User: A tyrosine on a strand of the Burkholderiaceae phage tail tube protein sits at the heart of the site this nanobody is modelled against.

The target sequence is: MAALNGRVILTVGGRRIATKESSARINIGGVEREPEVADDGSVHHRAKGIPGQIDVEILVPRGLKVKDIQDIEDTTIVAQADNGNTYVYRNAFTGKASEISEGRVQATFYGYCEEL

The starting nanobody is: QVQLVESGGGSVQAGGSLRLSCVASGDTLSIFALGWFRQAPGKEREGVAALLKKGGMTYYADSVKGRFTVSLDNAKNTVYLQMNSLKPEDTALYYCAATLDKISNPLRPSEFDYWGQGTQVTVSA

In silico complex, binder last:
């Protein structure tokens, strides 16, 4: 699991969500590229999503409730680190999400992670 | 209420394989995660492998990655742990565990509420 220093730009279901600086921890589970042999014998490599998670403190925007975060069951989450890496979590859902203080939530998201 | 019964433990020489089974009964439709944990004498219980029922996502301790595989047969309510390339360090009492709650770490024992009685795995040099 990698902790990200600095700011992470988090997009959940297409909505940008503010995060606390240096709060994100990303587990991409190790990216594995598997060769795929086509019918003509050529070898192709494709990235596949592997199970991962992201732990992060988010600032729930006004107009959303903590329950809206807790109830996510199938979405796409994009995490853009300030070091230039971008991680996409497909078929993502919320694990534990606990309000720390008003509008601040420690959240775990699970999903199939791919580094872009 | 969930009940868990493990089986498949035994003795094997290093390099060997075993498959553990855990049959779940009771409120199995509400299970969020199933996991395998182990405890060697004098050590704390540690996470080995876990599966989230939603999405079928699997998670492994670094010490077992590439050697162990967790899987679920929903029709039989049975979770399996296939253990290959066993080492003496894998010797432990292995527990099946389940939780109905959404969790933040599938390998953390404190996040699991229901436990089996364990099955012994012994790996000799």
């Amino acid at each position: 699991m990698a902790a990200l220093n600095g700011r992470v730009i988090l997009t959940v279901g297409g909505r940008r969500i503010a995060t606390k600086e240096s709060s994100a921890r990303i587990n991409i589970g190790g990216v594995e590229r598997e060769p795929e042999v086509a019918d003509d014998g050529s070898v192709h490599h494709r990235a596949k999503g592997i199970p991962g998670q992201i732990d992060v403190e988010i600032l729930v925007p006004r107009g959303l409730k903590v329950k809206d975060i807790q109830d996510i069951e199938d979405t796409t989450i994009v995490a853009q680190a300030d070091n230039g890496n971008t991680y996409v979590y497909r078929n993502a859902f919320t694990g534990k999400a606990s309000e720390i203080s008003e509008g601040r939530v420690q959240a775990t998201f699970y999903g199939y992670c791919e580094e872009l | 209420q969930v009940q868990l019964v493990e089986s498949g433990g035994g003795s094997v020489q290093a390099g060997g394989s075993l498959r553990l089974s855990c049959v779940a009964s009771g409120d199995t439709l509400s299970i969020f995660a199933l996991g395998w944990f182990r405890q060697a004498p004098g050590k704390e219980r540690e996470g080995v492998a876990a599966l989230l029922k939603k999405g079928g996502m699997t998670y492994y301790a670094d010490s077992v990655k590439g050697r162990f595989t967790v899987s679920l047969d929903n029709a039989k309510n049975t979770v399996y742990l296939q253990m290959n390339s066993l080492k003496p360090e894998d010797t432990a009492l292995y527990y099946c565990a389940a939780t109905l709650d959404k969790i933040s770490n599938p390998l953390r024992p404190s996040e699991f509420d229901y436990w089996g009685q364990g099955t012994q795995v012994t790996v000799s040099a």

How do they meet?

Reply: That residue, target Tyr110, forms an aromatic patch with target Phe93, and all three of the binder's CDR loops reach it. The structures and binding effects here are computed rather than measured, so they may be mistaken. Numbering is sequential along each chain, with no antibody scheme. Each variant is compared with its parent, the best design so far.

User: What does binder Ile103 to Ala do, in CDR3?

Reply: It is predicted to be severely damaging. In the parent, the Ile103 backbone hydrogen-bonds to target Tyr110 and the backbone of target Lys96. With alanine, the binder has no reliable placement, suggesting that the larger side chain helps position that backbone.

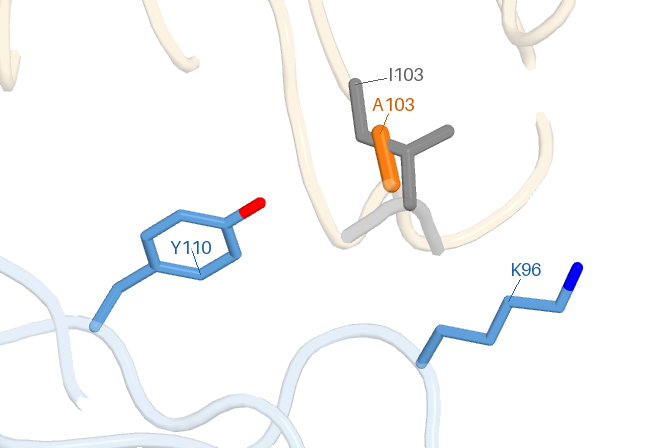
Binder Ile103 to Ala is overlaid on the parent's pose, with the old side chain gray, the new one orange, and target Lys96 and Tyr110 blue. Only one of the repeated predictions is pictured each time, with dashes for its possible hydrogen bonds; the text follows the consensus of the predictions, so the two can differ.

User: And Ile103 to Val?

Reply: This swap is predicted to be harmful, though less so than alanine. The pose is again uncertain. Valine keeps isoleucine's branching but is a carbon shorter, so it may preserve only part of the fit.

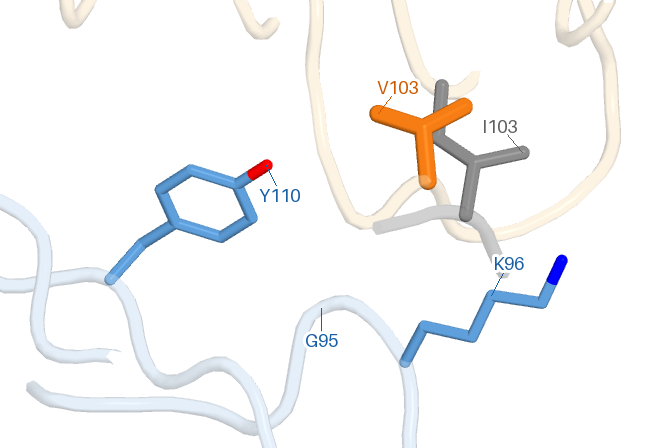
Binder Ile103 to Val is shown with target Gly95, Lys96 and Tyr110.

User: What about binder Tyr59 to Lys, in CDR2?

Reply: That is predicted to be very harmful. Tyr59 rests against target Pro51, Gly52 and Tyr110 and hydrogen-bonds to the Gly52 backbone. The variant finds no dependable pose, perhaps because a flexible, charged chain cannot replace a flat ring there.

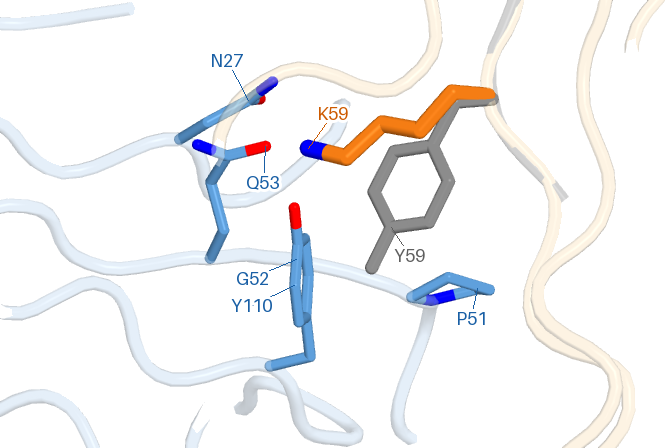
Binder Tyr59 to Lys is overlaid on the parent's pose beside target Pro51, Gly52 and Tyr110.

User: How does Tyr59 to Ile fare?

Reply: Isoleucine is predicted to be damaging. It makes no lasting contact where the ring sat, and binder Phe32 loses its packing against target Tyr110. Hydrophobicity alone seems insufficient.

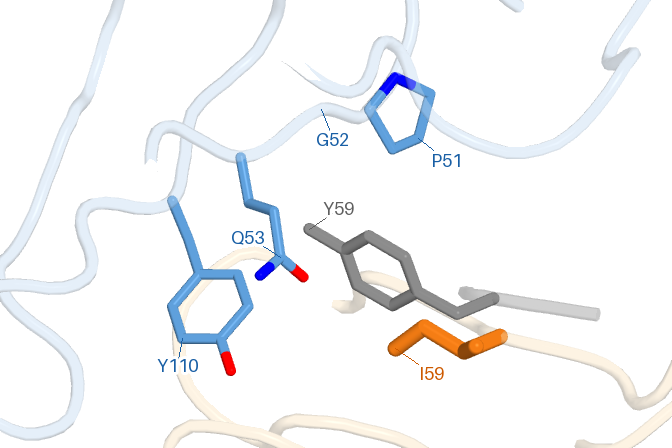
Binder Tyr59 to Ile appears with target Pro51, Gly52, Gln53 and Tyr110.

User: In CDR1, what about binder Phe32 to Ser?

Reply: The swap is predicted to be highly damaging. Phe32 lies against target Phe93 and Tyr110, whereas the serine variant cannot be placed with confidence. A small polar group probably leaves those rings poorly covered.

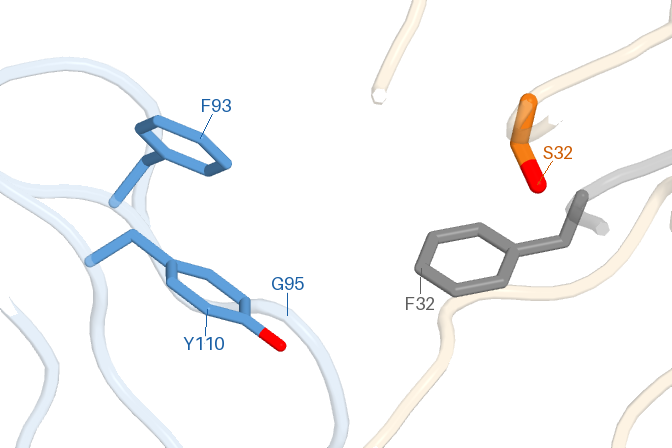
Binder Phe32 to Ser is shown with target Phe93, Gly95 and Tyr110.

User: What happens with binder Ile103 to Tyr?

Reply: It is predicted to be severely harmful. No trustworthy pose remains to show the parent's bonds to target Lys96 and Tyr110. The ring may be too bulky for this close backbone approach.

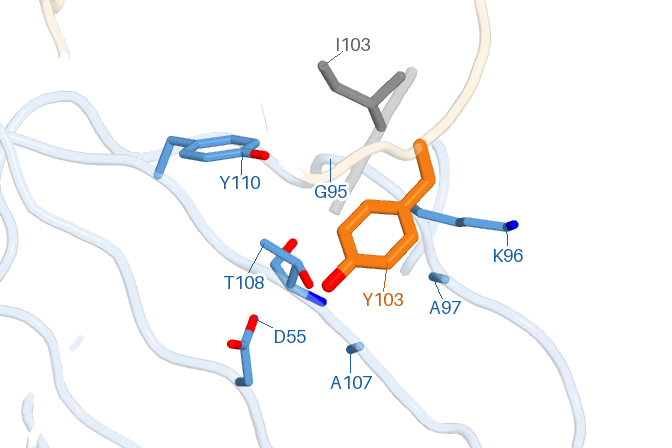
Binder Ile103 to Tyr is overlaid on the parent's pose near target Asp55, Lys96, Thr108 and Tyr110.

User: And binder Thr58 to Gln, in CDR2?

Reply: Glutamine is predicted to be tolerated, with no real gain, so the parent stays. Either residue only grazes target Pro51. The salt bridge from binder Lys54 to target Glu73 disappears without evident cost.

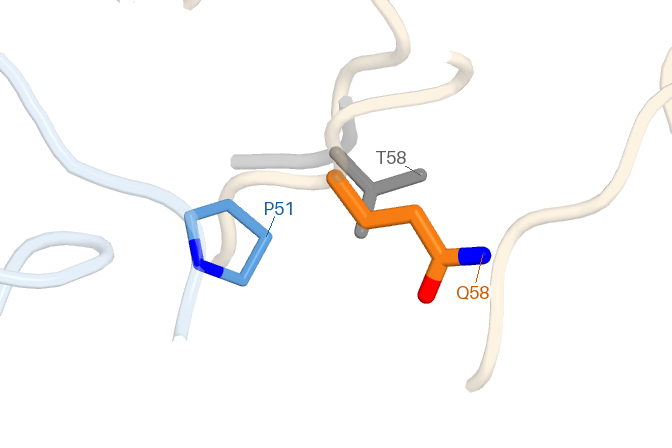
Binder Thr58 to Gln appears beside target Pro51.

User: What does binder Ser104 to Asn do, in CDR3?

Reply: This variant is predicted to be harmful. Asparagine keeps serine's backbone hydrogen bond to target Gln53, adds bonds to target Tyr110 and Thr108, and leans on target Lys96. However, binder Phe32 loses its packing on Tyr110. The contacts don't clearly explain the result, and new bonds evidently need not improve a design.

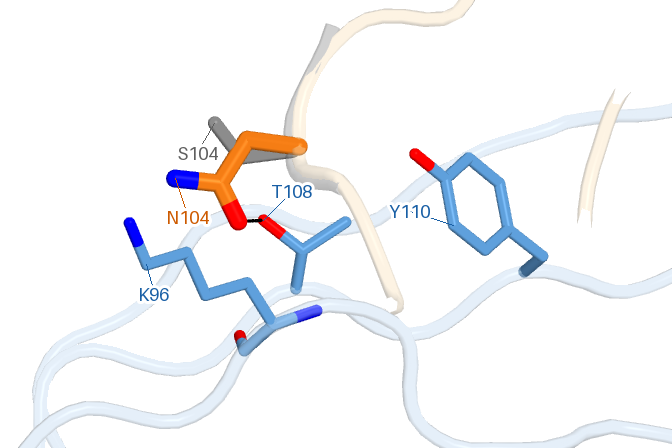
Binder Ser104 to Asn is shown with target Lys96, Thr108 and Tyr110.

User: How about binder Ile103 to Phe?

Reply: Phenylalanine is predicted to be very damaging. The parent's backbone pairing with target Lys96 gives way to an uncertain pose. Since smaller and aromatic replacements both do worse, isoleucine's particular shape probably matters, though its backbone bonds alone don't show why.

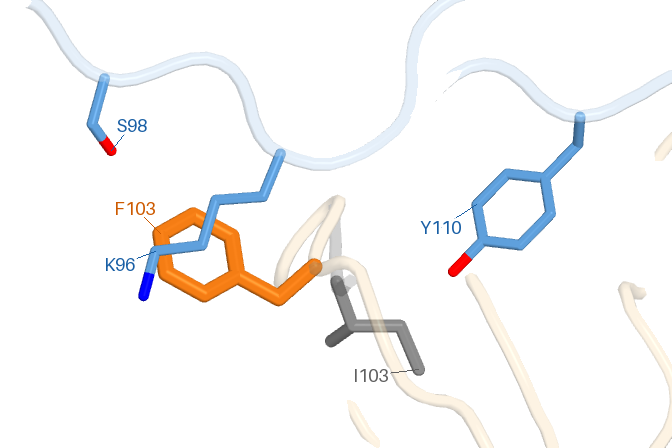
Binder Ile103 to Phe is overlaid on the parent's pose near target Lys96, Ser98 and Tyr110.

User: What about binder Thr58 to Ala?

Reply: It is predicted to be advantageous, and this variant becomes the parent. Alanine, like threonine, just brushes target Pro51, so the contacts leave the gain unexplained.

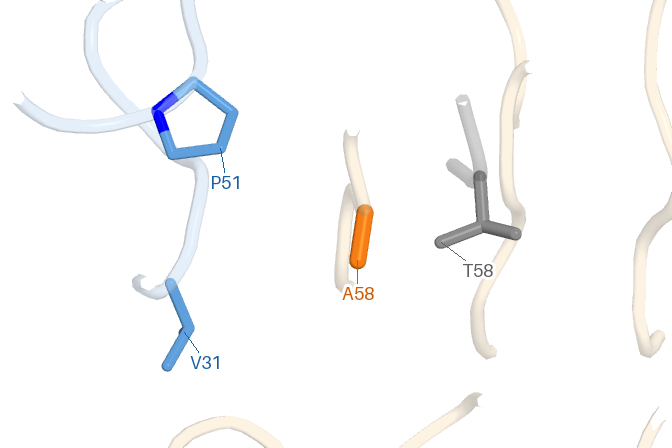
Binder Thr58 to Ala appears with target Val31 and Pro51.

User: On that parent, what does binder Tyr59 to Asp do?

Reply: Aspartate is predicted to be highly harmful. The ring that covers target Pro51, Gly52 and Tyr110 is gone, and no convincing pose emerges. A short, charged group is probably costly to bury on this surface.

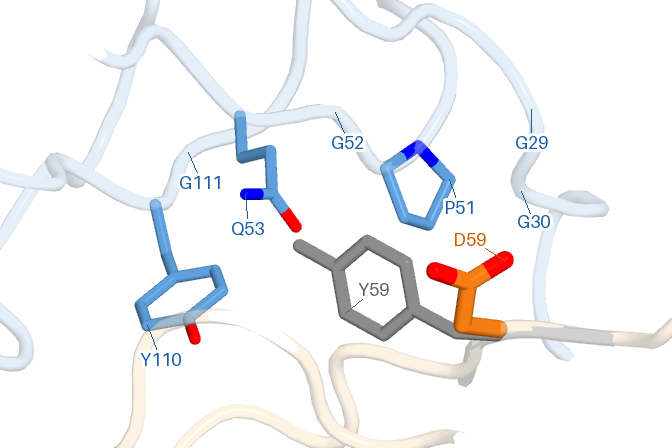
Binder Tyr59 to Asp is overlaid on the parent's pose near target Gly29, Pro51, Gly52 and Tyr110.

User: And Tyr59 to Phe?

Reply: This swap is predicted to be helpful, and it joins Ala58 in the parent. Phenylalanine keeps the packing against target Pro51, Gly52 and Tyr110 and adds target Gly29. The hydrogen bond to Gly52 goes, as does binder Lys54's salt bridge to target Glu73. The ring seems to be what counts, perhaps settling better without its hydroxyl.

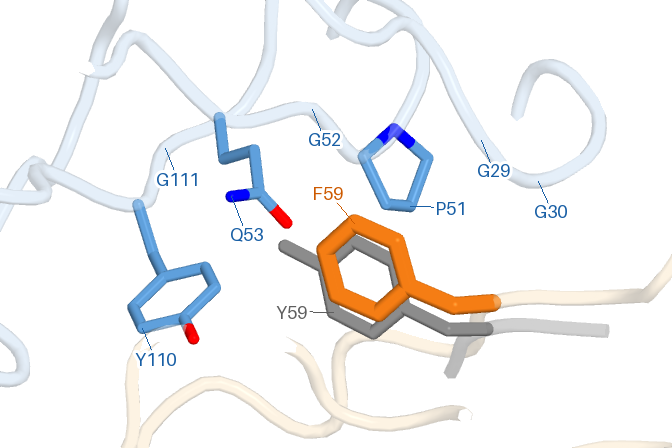
Binder Tyr59 to Phe is shown with target Gly29, Pro51, Gly52 and Tyr110.

User: What follows from binder Phe59 to Trp?

Reply: Tryptophan is predicted to be severely damaging, so Phe59 stays. The fit against target Gly29, Pro51, Gly52 and Tyr110 is replaced by an unreliable pose. The double ring may exceed the available space.

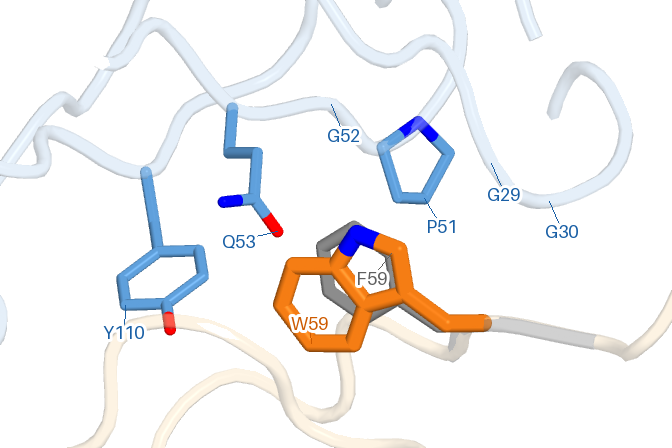
Binder Phe59 to Trp is overlaid on the parent's pose beside target Gly29, Pro51, Gly52 and Tyr110.

User: How does binder Arg108 to Ser fare, in CDR3?

Reply: It is predicted to be harmless but no better, and is not carried forward. Neither residue holds a contact with the target. Elsewhere, binder Tyr60 gains a backbone hydrogen bond with target Gly29, while binder Phe32 loses its packing on target Tyr110.

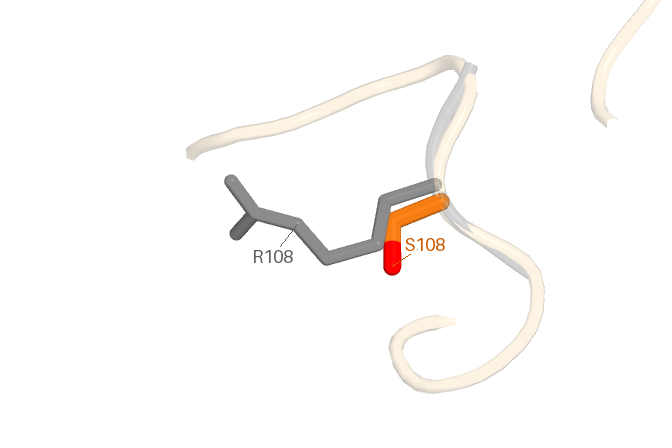
Binder Arg108 to Ser is shown with no target residue near enough to draw.

User: What about binder Gly56 to Val, in CDR2?

Reply: That is predicted to be damaging. Both residues only skim target Tyr112, but other contacts shift. Binder Lys53 takes over Lys54's hydrogen bond to the target Glu73 backbone and meets target Phe93, while Lys54 stops packing on Glu73. Target Tyr110 gains a bond from the binder's Asn105 backbone but loses binder Phe32. Glycine may allow a turn that valine strains.

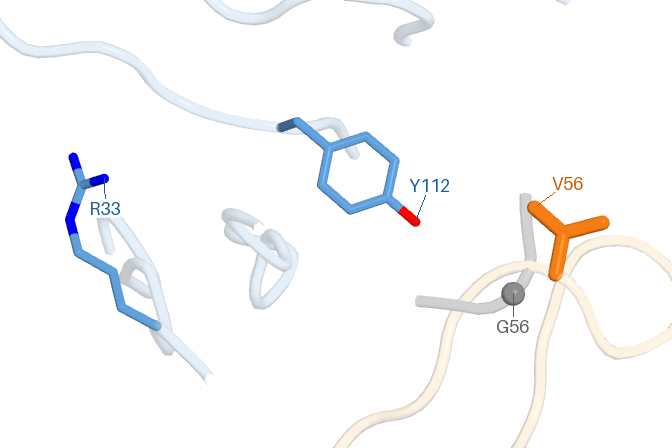
Binder Gly56 to Val appears with target Arg33 and Tyr112.

User: And binder Gly55 to Arg, in the same loop?

Reply: Arginine is predicted to be advantageous and is kept. Glycine offers only a backbone hydrogen bond to target Tyr112. Arginine retains it, lies against target Asp74 and Asn91, forms a salt bridge with Asp74, and hydrogen-bonds to the backbones of target Glu73 and Asn91. Its long, positive side chain appears to suit this acidic edge. In the binder framework, Tyr60 gains a backbone bond with target Gly29, and Lys65 settles against target Gly29 and Val31.

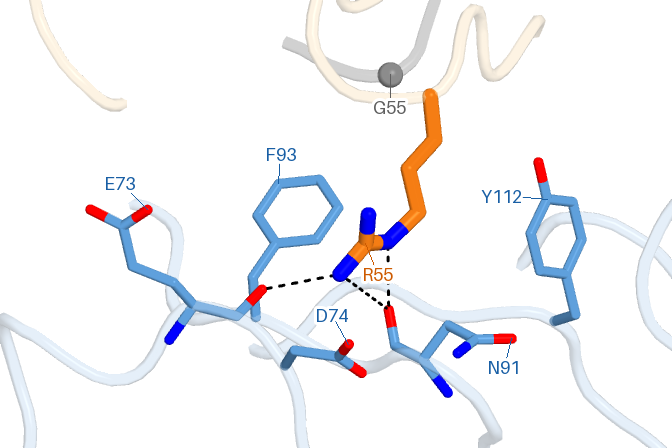
Binder Gly55 to Arg is shown with target Glu73, Asp74, Asn91, Phe93 and Tyr112.

User: Which design comes out best overall?

Reply: The one carrying Gly55 to Arg, Thr58 to Ala and Tyr59 to Phe. It is predicted to be far better than the start, with moderate confidence in its modelled interface.

Its sequence is: QVQLVESGGGSVQAGGSLRLSCVASGDTLSIFALGWFRQAPGKEREGVAALLKKRGMAFYADSVKGRFTVSLDNAKNTVYLQMNSLKPEDTALYYCAATLDKISNPLRPSEFDYWGQGTQVTVSA

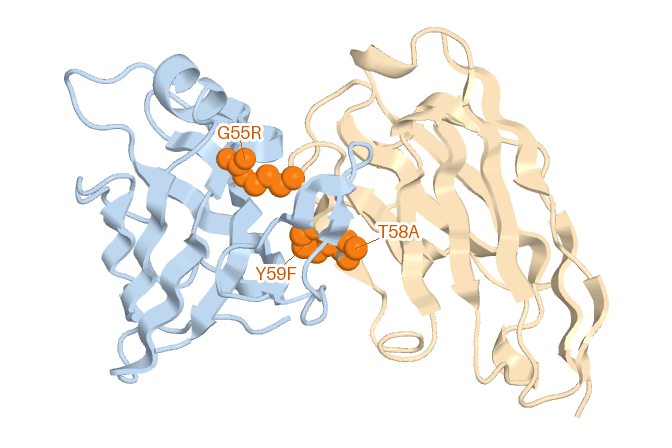
The whole final complex shows the target in pale blue and the binder in pale orange, with side chains that differ from the start as orange spheres.

User: So what does this target want from a binder?

Reply: The predictions favor nonpolar cover over the target's Phe93 and Tyr110 patch, supplied by binder Phe32, Leu52, Met57 and Pro106, though only Phe32 is tested by a swap. At binder position 59 they favor a single aromatic ring, with phenylalanine ahead of tyrosine. At 103 they favor isoleucine, whose backbone pairs with target Lys96.

Around that core, they favor positive charge facing the acidic edge: binder Arg55 pairs with target Asp74, and binder Lys54 again bridges to target Glu73 in the final model, although that bridge seems dispensable. Small residues are preferred at binder Gly56, Ala58 and Ser104.

The binder changes they disfavor are serine at 32, valine at 56, asparagine at 104, a smaller or aromatic residue at 103, and a charged residue, isoleucine or tryptophan at 59.